Biochemist: A phenylalanine on one of the target's helices is surrounded by side chains from all three helices of our 64-residue minibinder. The target is dephospho-CoA kinase from Magnetobacterium.

Target sequence: MLIGLTGNFGTGKSTVLGLFRALGAVTVSADEIVHRLLGLDAIKETLVGVAGDILAQDGSIDKRKMAGVVFSDAGVRVRVEGIIHPHVMREIKQLHQRSGGSIVVAEIPLLFEGGFERDVDVTITVTSTPEAINQRLIQKGYSQEEAQRRLAAQMSDSKKVQVSNYVIDNSSTLDVLQRQVEAVFDKLTV

Starting binder: PIFPANLPVPYVLLKDLDDEGFEEAQEARRRYLERMKEILTPEELEELDRRFDAVFNAAEADRR

Modelled complex:
């Protein structure tokens, strides 16, 4: 079973991922896969073909150059994603196949915004109350005004909750969070 | 294609940028949105801006 795990900034997705791992789930991060793909010579050559001058002197991707093109040109954006997305999904599926029927939990930033929900068997959204998120942002050094803008700019948790197969709420203690993760894991292992 | 279906590459790029590079990317998106005013309906433009905000906010949060 392949699970897509997502949640807005500040909800504690990494904590939930760690709890699934402790129960024996295989975990993977989609953005770590993207990082590795962007380092491969074959991928870089293909990306140069669609995005142009995006390499640094050392042959690595110049992230400032590439970001500039990606945000200024929709055609490049679509072609770059069309190259990378299939590779990400192939690697996650290969990991799942190698895992001998174990549950695989893939952390996918922007899962619904990017349309990744079509590629997994089960979706899980991690939520927190706005107060809990705001407190975590303040502890990280954001101003109150900055924290409020970030909360307002994100896709509503209620929308993600509506469309997810499971919801895990990280607004209380770690023990409450752990019991929710255990309950979801038990439902998925039958 | 005005609305890209997948955003993992823009997110990863932004997450790795220093403050100057992040601001340059913000300027690039602002210039792009300004050009799209002549092509997109107000509703389409608002949706595109919302999608960019989601990517930029998520990446900025994860840079530290």
């Amino acid at each position: 079973m392949l699970i897509g795990l997502t949640g807005n900034f500040g909800t504690g997705k990494s904590t939930v991922l760690g709890l699934f791992r402790a129960l024996g789930a295989v975990t993977v991060s989609a953005d770590e896969i993207v990082h590795r793909l962007l380092g491969l010579d074959a991928i870089k050559e293909t990306l140069v073909g669609v995005a142009g001058d995006i390499l640094a002197q050392d042959g690595s991707i110049d992230k400032r150059k590439m970001a500039g093109v990606v945000f200024s040109d929709a055609g490049v954006r679509v072609r770059v994603e069309g190259i990378i997305h299939p590779h990400v999904m192939r690697e996650i599926k290969q990991l799942h196949q190698r895992s001998g029927g174990s549950i695989v939990v893939a952390e996918i930033p922007l899962l619904f915004e990017g349309g990744f929900e079509r590629d997994v068997d089960v979706t899980i959204t991690v939520t927190s109350t706005p107060e809990a998120i705001n407190q975590r942002l303040i502890q990280k050094g954001y101003s109150q005004e900055e924290a409020q803008r970030r909360l307002a700019a994100q896709m509503s948790d209620s929308k993600k909750v509506q469309v997810s197969n499971y919801v895990i709420d990280n607004s209380s203690t770690l023990d409450v969070l752990q019991r929710q993760v255990e309950a979801v894991f038990d439902k998925l292992t039958v | 294609p005005i609305f890209p279906a997948n955003l993992p590459v823009p997110y990863v790029l932004l997450k790795d940028l220093d403050d100057e590079g992040f601001e340059e990317a913000q300027e690039a998106r602002r210039r792009y949105l300004e050009r799209m005013k002549e092509i997109l309906t107000p509703e389409e433009l608002e949706e595109l801006d919302r999608r960019f905000d989601a990517v930029f906010n998520a990446a900025e949060a994860d840079r530290r």

Structural biologist: That is the target's Phe71. Every structure and every effect on binding we discuss is predicted, not measured.

Biochemist: The first step makes Asp16Ser and Asp62Arg in the binder. Asp16 hydrogen-bonds to target His35 and forms a salt bridge with Lys63, while Asp62 grazes Phe9. Does binding improve, suffer or hold?

Structural biologist: It is predicted to suffer, so we keep the starting design. Ser16 still touches Lys63 but loses both polar interactions. Arg62 rests on Phe9, close to the target's positive Lys13. Either the lost pairing or charge repulsion could be responsible.

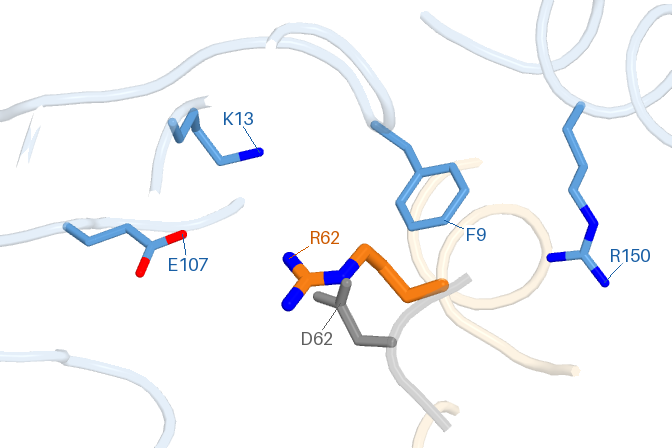
Asp62Arg near target Phe9, Lys13 and Arg150, with the old side chain gray, the new one orange and target residues blue. Throughout, dashed lines are the polar contacts of just the one model drawn; only those that persist from model to model count as bonds in the text.

Biochemist: Next come Glu24Ala and Ala58Val. Glu24, in the second helix, pairs with target Arg64, and Ala58, in the third, brushes Leu110. Is this a better binder?

Structural biologist: No, it is a poorer one in the prediction. Val58 settles against Leu110, but Ala24 has no lasting contact. The lost salt bridge may matter, or valine, which favors helices less than alanine does, may be a poor fit.

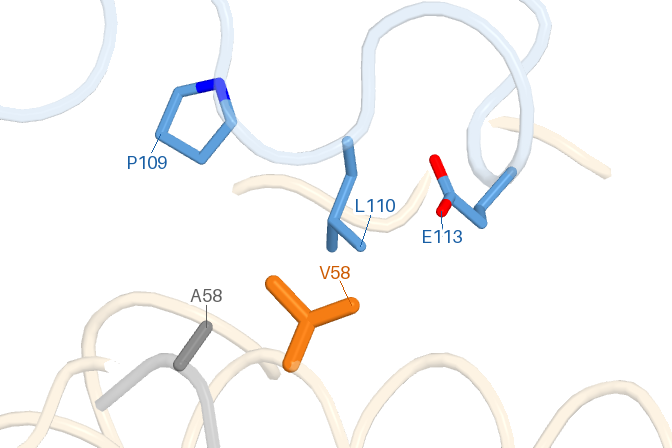
Ala58Val beside target Pro109, Leu110 and Glu113.

Biochemist: Now Leu7Arg, Pro8Leu and Tyr32Asn. Leu7 lies on target Leu110, and Pro8 starts the first helix against Glu81 and Phe116. Tyr32 touches Ser72 and hydrogen-bonds to Arg77. Should I expect binding to change?

Structural biologist: Yes, for the better, and this becomes the best design so far. Leu8 reaches a hydrophobic patch of Val34, Val88, Pro109 and Phe116. Its backbone also hydrogen-bonds to Glu81, which proline, lacking an amide hydrogen, cannot do. Asn32 keeps the bond to Arg77 and adds one to Ser72's backbone, while Arg7 makes only glancing contacts. Leu8 is a plausible source of the gain, though all three changed together.

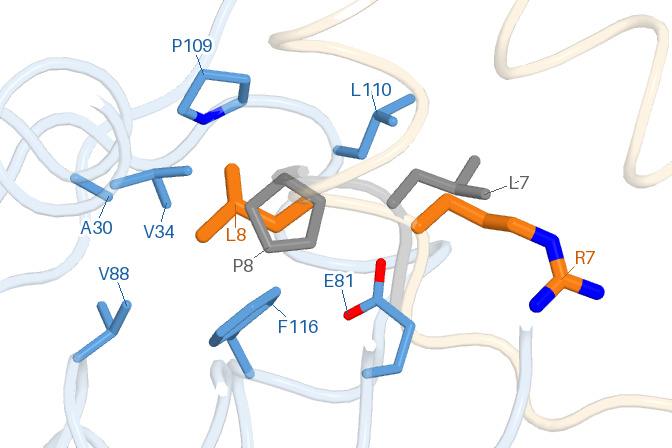
Pro8Leu and Leu7Arg with target Val34, Glu81, Val88, Pro109, Leu110 and Phe116.

Biochemist: On that design, consider Val9Ala, Ala58Val and Ala61Val. Val9 nestles among target Val80, Glu81 and Ile84. Ala58 touches Leu110, and Ala61 touches Gln154 and bonds through its backbone to Arg150. What is your estimate?

Structural biologist: Binding is likely much impaired. Ala9 keeps its backbone bond to Glu81 and touches Ile84 but no longer reaches Val80, and neighboring Leu8 loses its own bond to Glu81. Val58 stays on Leu110, and Val61 meets Phe9 and Arg150. An underfilled pocket at position 9 could loosen the first helix, but the added valines may share the blame.

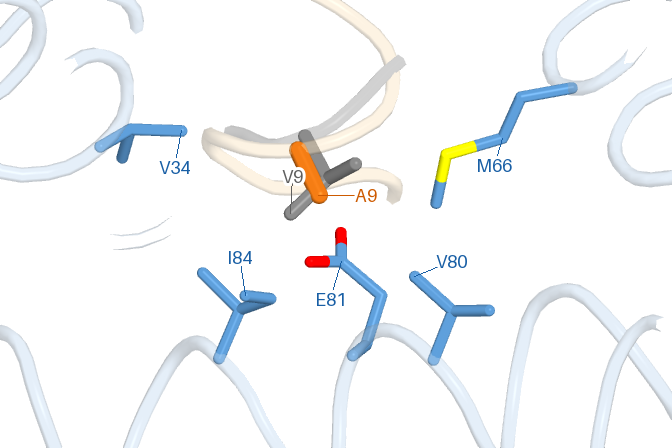
Val9Ala among target Val80, Glu81 and Ile84.

Biochemist: Phe3Tyr comes with Glu20Leu. Phe3, in the opening loop, leans on target Arg77, and Glu20 forms a salt bridge with target Arg64. Does this beat the best design so far?

Structural biologist: No, it is predicted to be far poorer. The binder cannot be placed reliably, so there are no new contacts to interpret. Leucine cannot pair with arginine's charge, but that is only one possible cause.

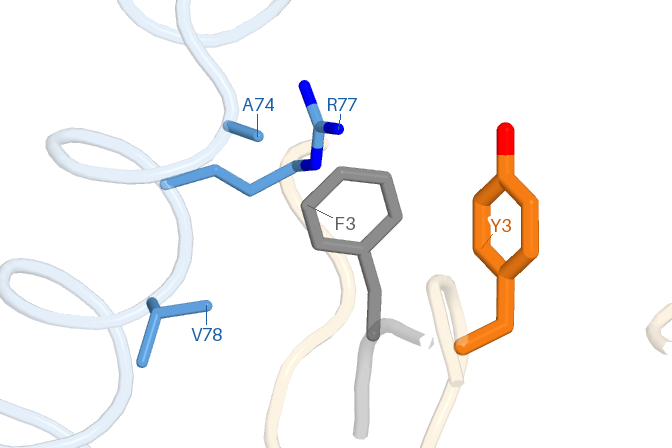
Phe3Tyr near target Ala74, Arg77 and Val78, with the variant laid onto the earlier design's pose.

Biochemist: Take Ala28Leu, Arg29Asn and Arg64Ile. Ala28 sits against target Phe71 and Ser72, and Arg29 skims Phe71. The binder's own Arg64, its last residue, lightly touches Arg150. Would these leave binding intact?

Structural biologist: They are expected to weaken it. Leu28 adds contact with Gly68, while Asn29 only grazes Phe71 and Ile64 only grazes Tyr142. The contacts don't explain the decline, although leucine might crowd a place where alanine already fits.

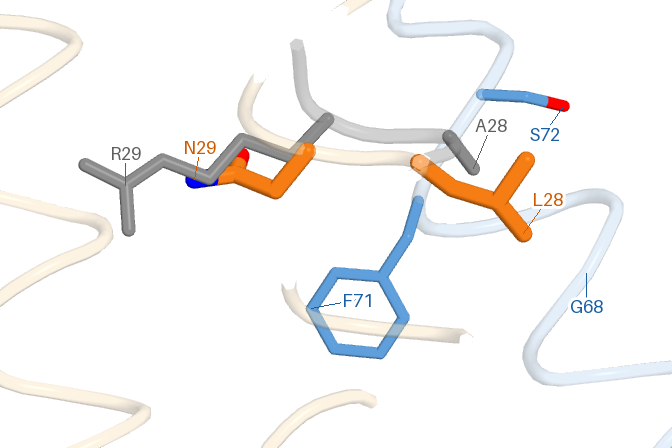
Ala28Leu and Arg29Asn opposite target Gly68, Phe71 and Ser72.

Biochemist: This step combines Phe3Tyr, Leu8Val and Ala25Met. Phe3 rests on target Arg77, Leu8 fills the patch around Val88 and Pro109, and Ala25 touches Phe71. Better, worse or level?

Structural biologist: Likely worse. Val8 touches Ala30, Asp31, Val34 and Phe116 but loses Val88 and Pro109, and positions 8 and 9 both lose their backbone bonds to Glu81. Tyr3 makes only faint contact, while Met25 extends to Ala67 and Gly68. I suspect that valine, shorter and branched beside the backbone, seats the helix less well than leucine.

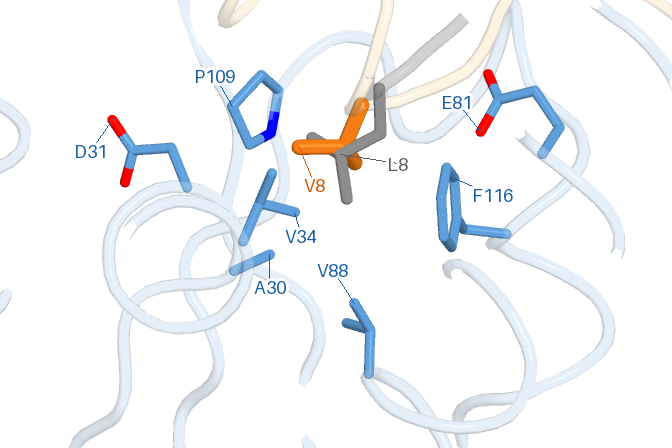
Leu8Val with target Ala30, Asp31, Val34, Glu81, Val88, Pro109 and Phe116.

Biochemist: Here is a single mutation, Lys15Arg, in the first helix. Lys15 forms a salt bridge with target Asp31. Is the arginine version a better binder?

Structural biologist: No, the two are predicted to be on par, and we stay with lysine. Arg15 makes the same salt bridge, which suggests that either positive side chain serves here.

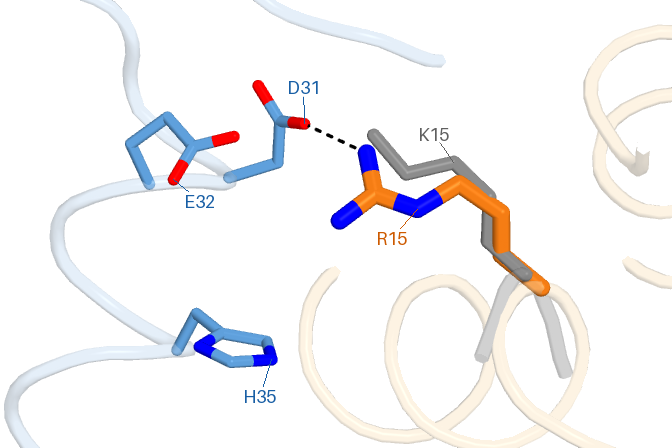
Lys15Arg near target Asp31, Glu32 and His35.

Biochemist: Next are Ala5Asn, Arg7Leu and Glu24Val. Ala5 touches target Gly114, Arg7 brushes Glu81, Leu110 and Gly114, and Glu24 pairs with target Arg64. Should I expect a change?

Structural biologist: Predicted binding stays about the same, so none is carried forward. Leu7 lies against Leu110, Glu113 and Gly114, Asn5 skims the surface, and Val24 loses the salt bridge. Unless opposing effects cancel, Arg7 was not central to the earlier gain, and Glu24's bridge is dispensable. That makes Ala58Val the likelier culprit in the second step.

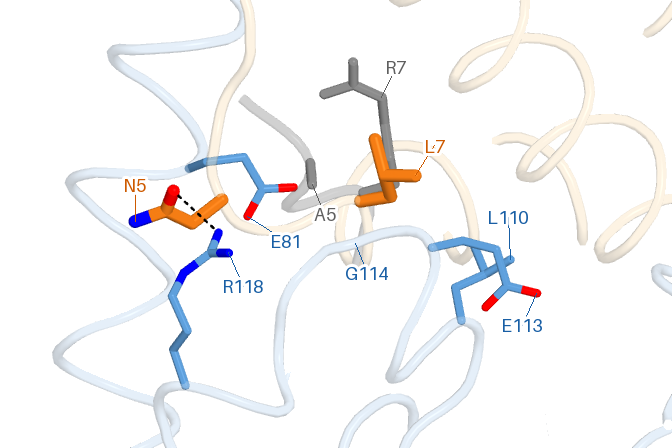
Arg7Leu and Ala5Asn near target Glu81, Leu110, Glu113 and Gly114.

Biochemist: What about Phe3Met alone, replacing the ring that leans on target Arg77? Does it improve, impair or maintain binding?

Structural biologist: It likely maintains it, and Phe3 stays. Met3 touches Val78 instead of Arg77. One nonpolar contact seems to substitute for another, so an aromatic ring does not appear essential.

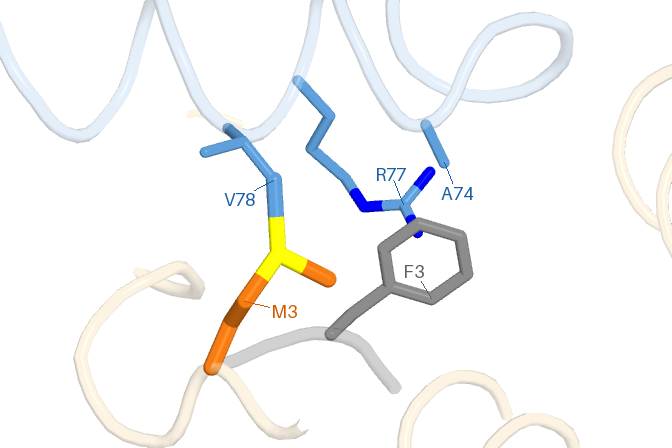
Phe3Met beside target Ala74, Arg77 and Val78.

Biochemist: Now Leu17Trp, Ala28Trp and Ala58Asn. Leu17, in the loop after the first helix, lies along target Lys63 and Arg64. Ala28 faces Phe71 and Ser72, and Ala58 faces Leu110. Is this one better?

Structural biologist: No, it is predicted to be much poorer, and no trustworthy binding arrangement emerges. The tryptophans may be too bulky, and asparagine puts a polar group against a leucine. Crowding at position 28 would fit the result with Leu28, but neither step isolates it.

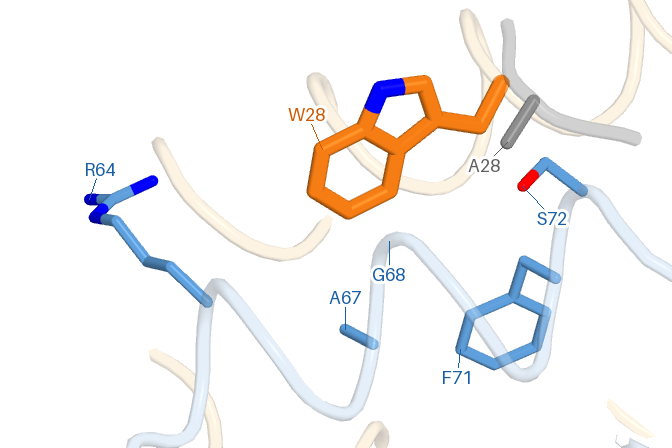
Ala28Trp near target Ala67, Gly68, Phe71 and Ser72.

Biochemist: Then Arg29Met by itself, in the second helix, where the arginine only skims target Phe71. Does that leave binding as it is?

Structural biologist: The prediction is a change for the better, making this the best design so far. Met29 rests against both Phe71 and Arg77. A nonpolar side chain probably suits the ring better than arginine or asparagine does, and it removes a positive charge from the neighborhood of Arg77.

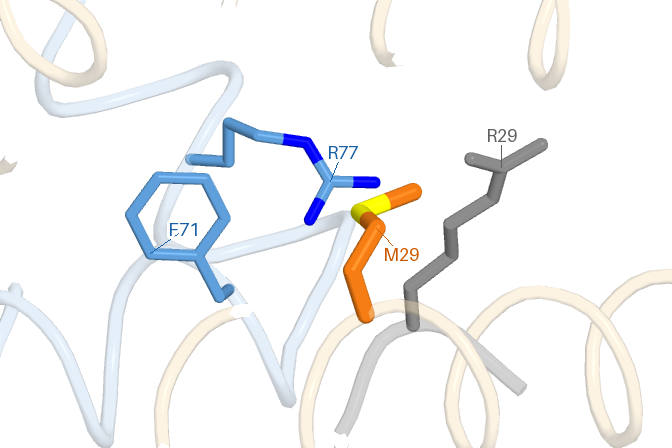
Arg29Met with target Phe71 and Arg77.

Biochemist: From there, Pro10Met and Met29Ala. Pro10, in the first helix, touches target Phe71, and Met29 touches Phe71 and Arg77. How would you estimate this pair?

Structural biologist: It likely improves binding, and both mutations are carried forward. Met10 spans Val70, Phe71 and Arg77, and its backbone now donates a hydrogen bond to Glu81. Ala29 keeps only Phe71. As at position 8, replacing proline frees an amide and supplies a longer side chain. Met10 may take over the Arg77 contact from position 29, though the two effects cannot be separated.

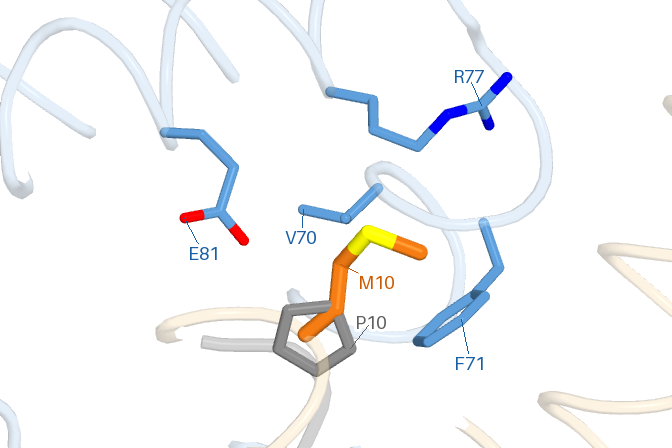
Pro10Met with target Val70, Phe71, Arg77 and Glu81.

Biochemist: Consider Phe3Tyr, Asn6Pro and Ile39Arg. Phe3 leans on target Arg77, Asn6 hydrogen-bonds to His85 and touches Phe116, and Ile39 has no regular contact with the target. Does this beat the best design so far?

Structural biologist: No, it is expected to bind less well. Pro6 loses the His85 bond and just brushes Gly114, while neither Tyr3 nor Arg39 holds a contact. Nearby, Pro4 leaves Glu81 and Arg7 leaves Glu113, suggesting that the opening loop is disturbed. Tyr3 has appeared only in poorer designs, but never alone.

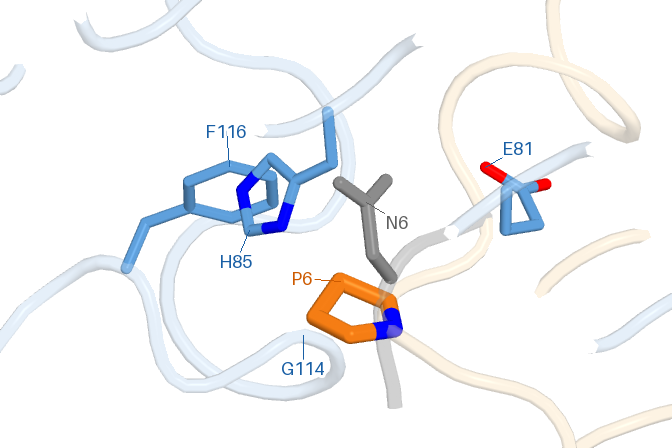
Asn6Pro near target Glu81, His85, Gly114 and Phe116.

Biochemist: In the third helix, take Ala54Val and Asn57Arg. Ala54 grazes target Leu110, and Asn57 touches Ala153. Should I expect binding to hold or shift?

Structural biologist: It should hold about level in the prediction, so neither is kept. Val54 reaches Glu113 and Met155, and Arg57 touches Met155 and hydrogen-bonds to Ala153's backbone. The added contacts bring no clear benefit, perhaps because others are lost, including Ala61's with Phe9.

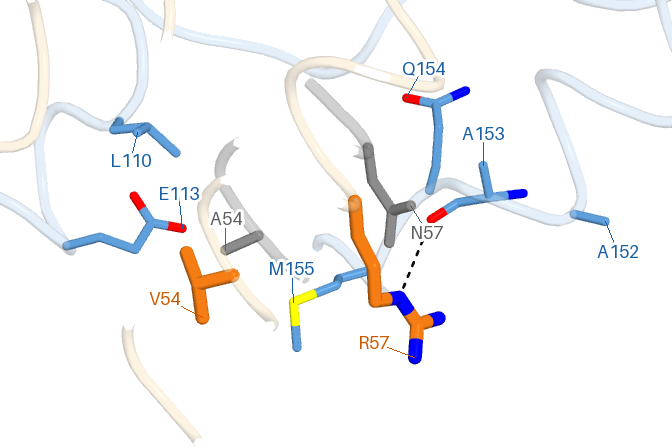
Asn57Arg and Ala54Val near target Leu110, Glu113, Ala153 and Met155.

Biochemist: Which design is best overall?

Structural biologist: The one carrying Leu7Arg, Pro8Leu, Pro10Met, Arg29Ala and Tyr32Asn. It is predicted to bind far better than the starting design, with a confidently modelled interface.

Final binder: PIFPANRLVMYVLLKDLDDEGFEEAQEAARRNLERMKEILTPEELEELDRRFDAVFNAAEADRR

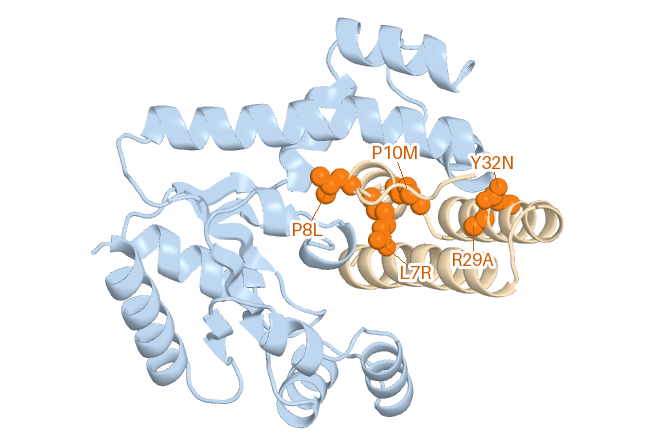
The final complex, with the target pale blue, the binder pale orange and side chains that differ from the start as orange spheres.

Biochemist: So what does this target want from a binder?

Structural biologist: The predictions favor a first helix that begins with hydrophobic side chains and free backbone amides. Leu8, Val9 and Met10 fill the surface around target Val34, Ile84, Phe116 and Val70 while their backbones bond to Glu81. Around target Phe71, they favor nonpolar residues: binder Met10, Leu14, Phe52 and Phe56, with small alanines at 25, 28 and 29.

Polar partners border this core. The favored design pairs binder Asn6 with His85, a positive residue at 15 with Asp31, Asp16 with His35 and Lys63, Glu20 with target Arg64, and Asn32 with Ser72 and Arg77.

The predictions argue against arginine at 29. Less certainly, since the mutations came in groups, they discourage proline at 6, 8 or 10, shorter side chains at 8 or 9, bulk at 17 or 28, tyrosine at 3, valine or asparagine at 58, arginine at 62, and giving up the acids at 16 and 20.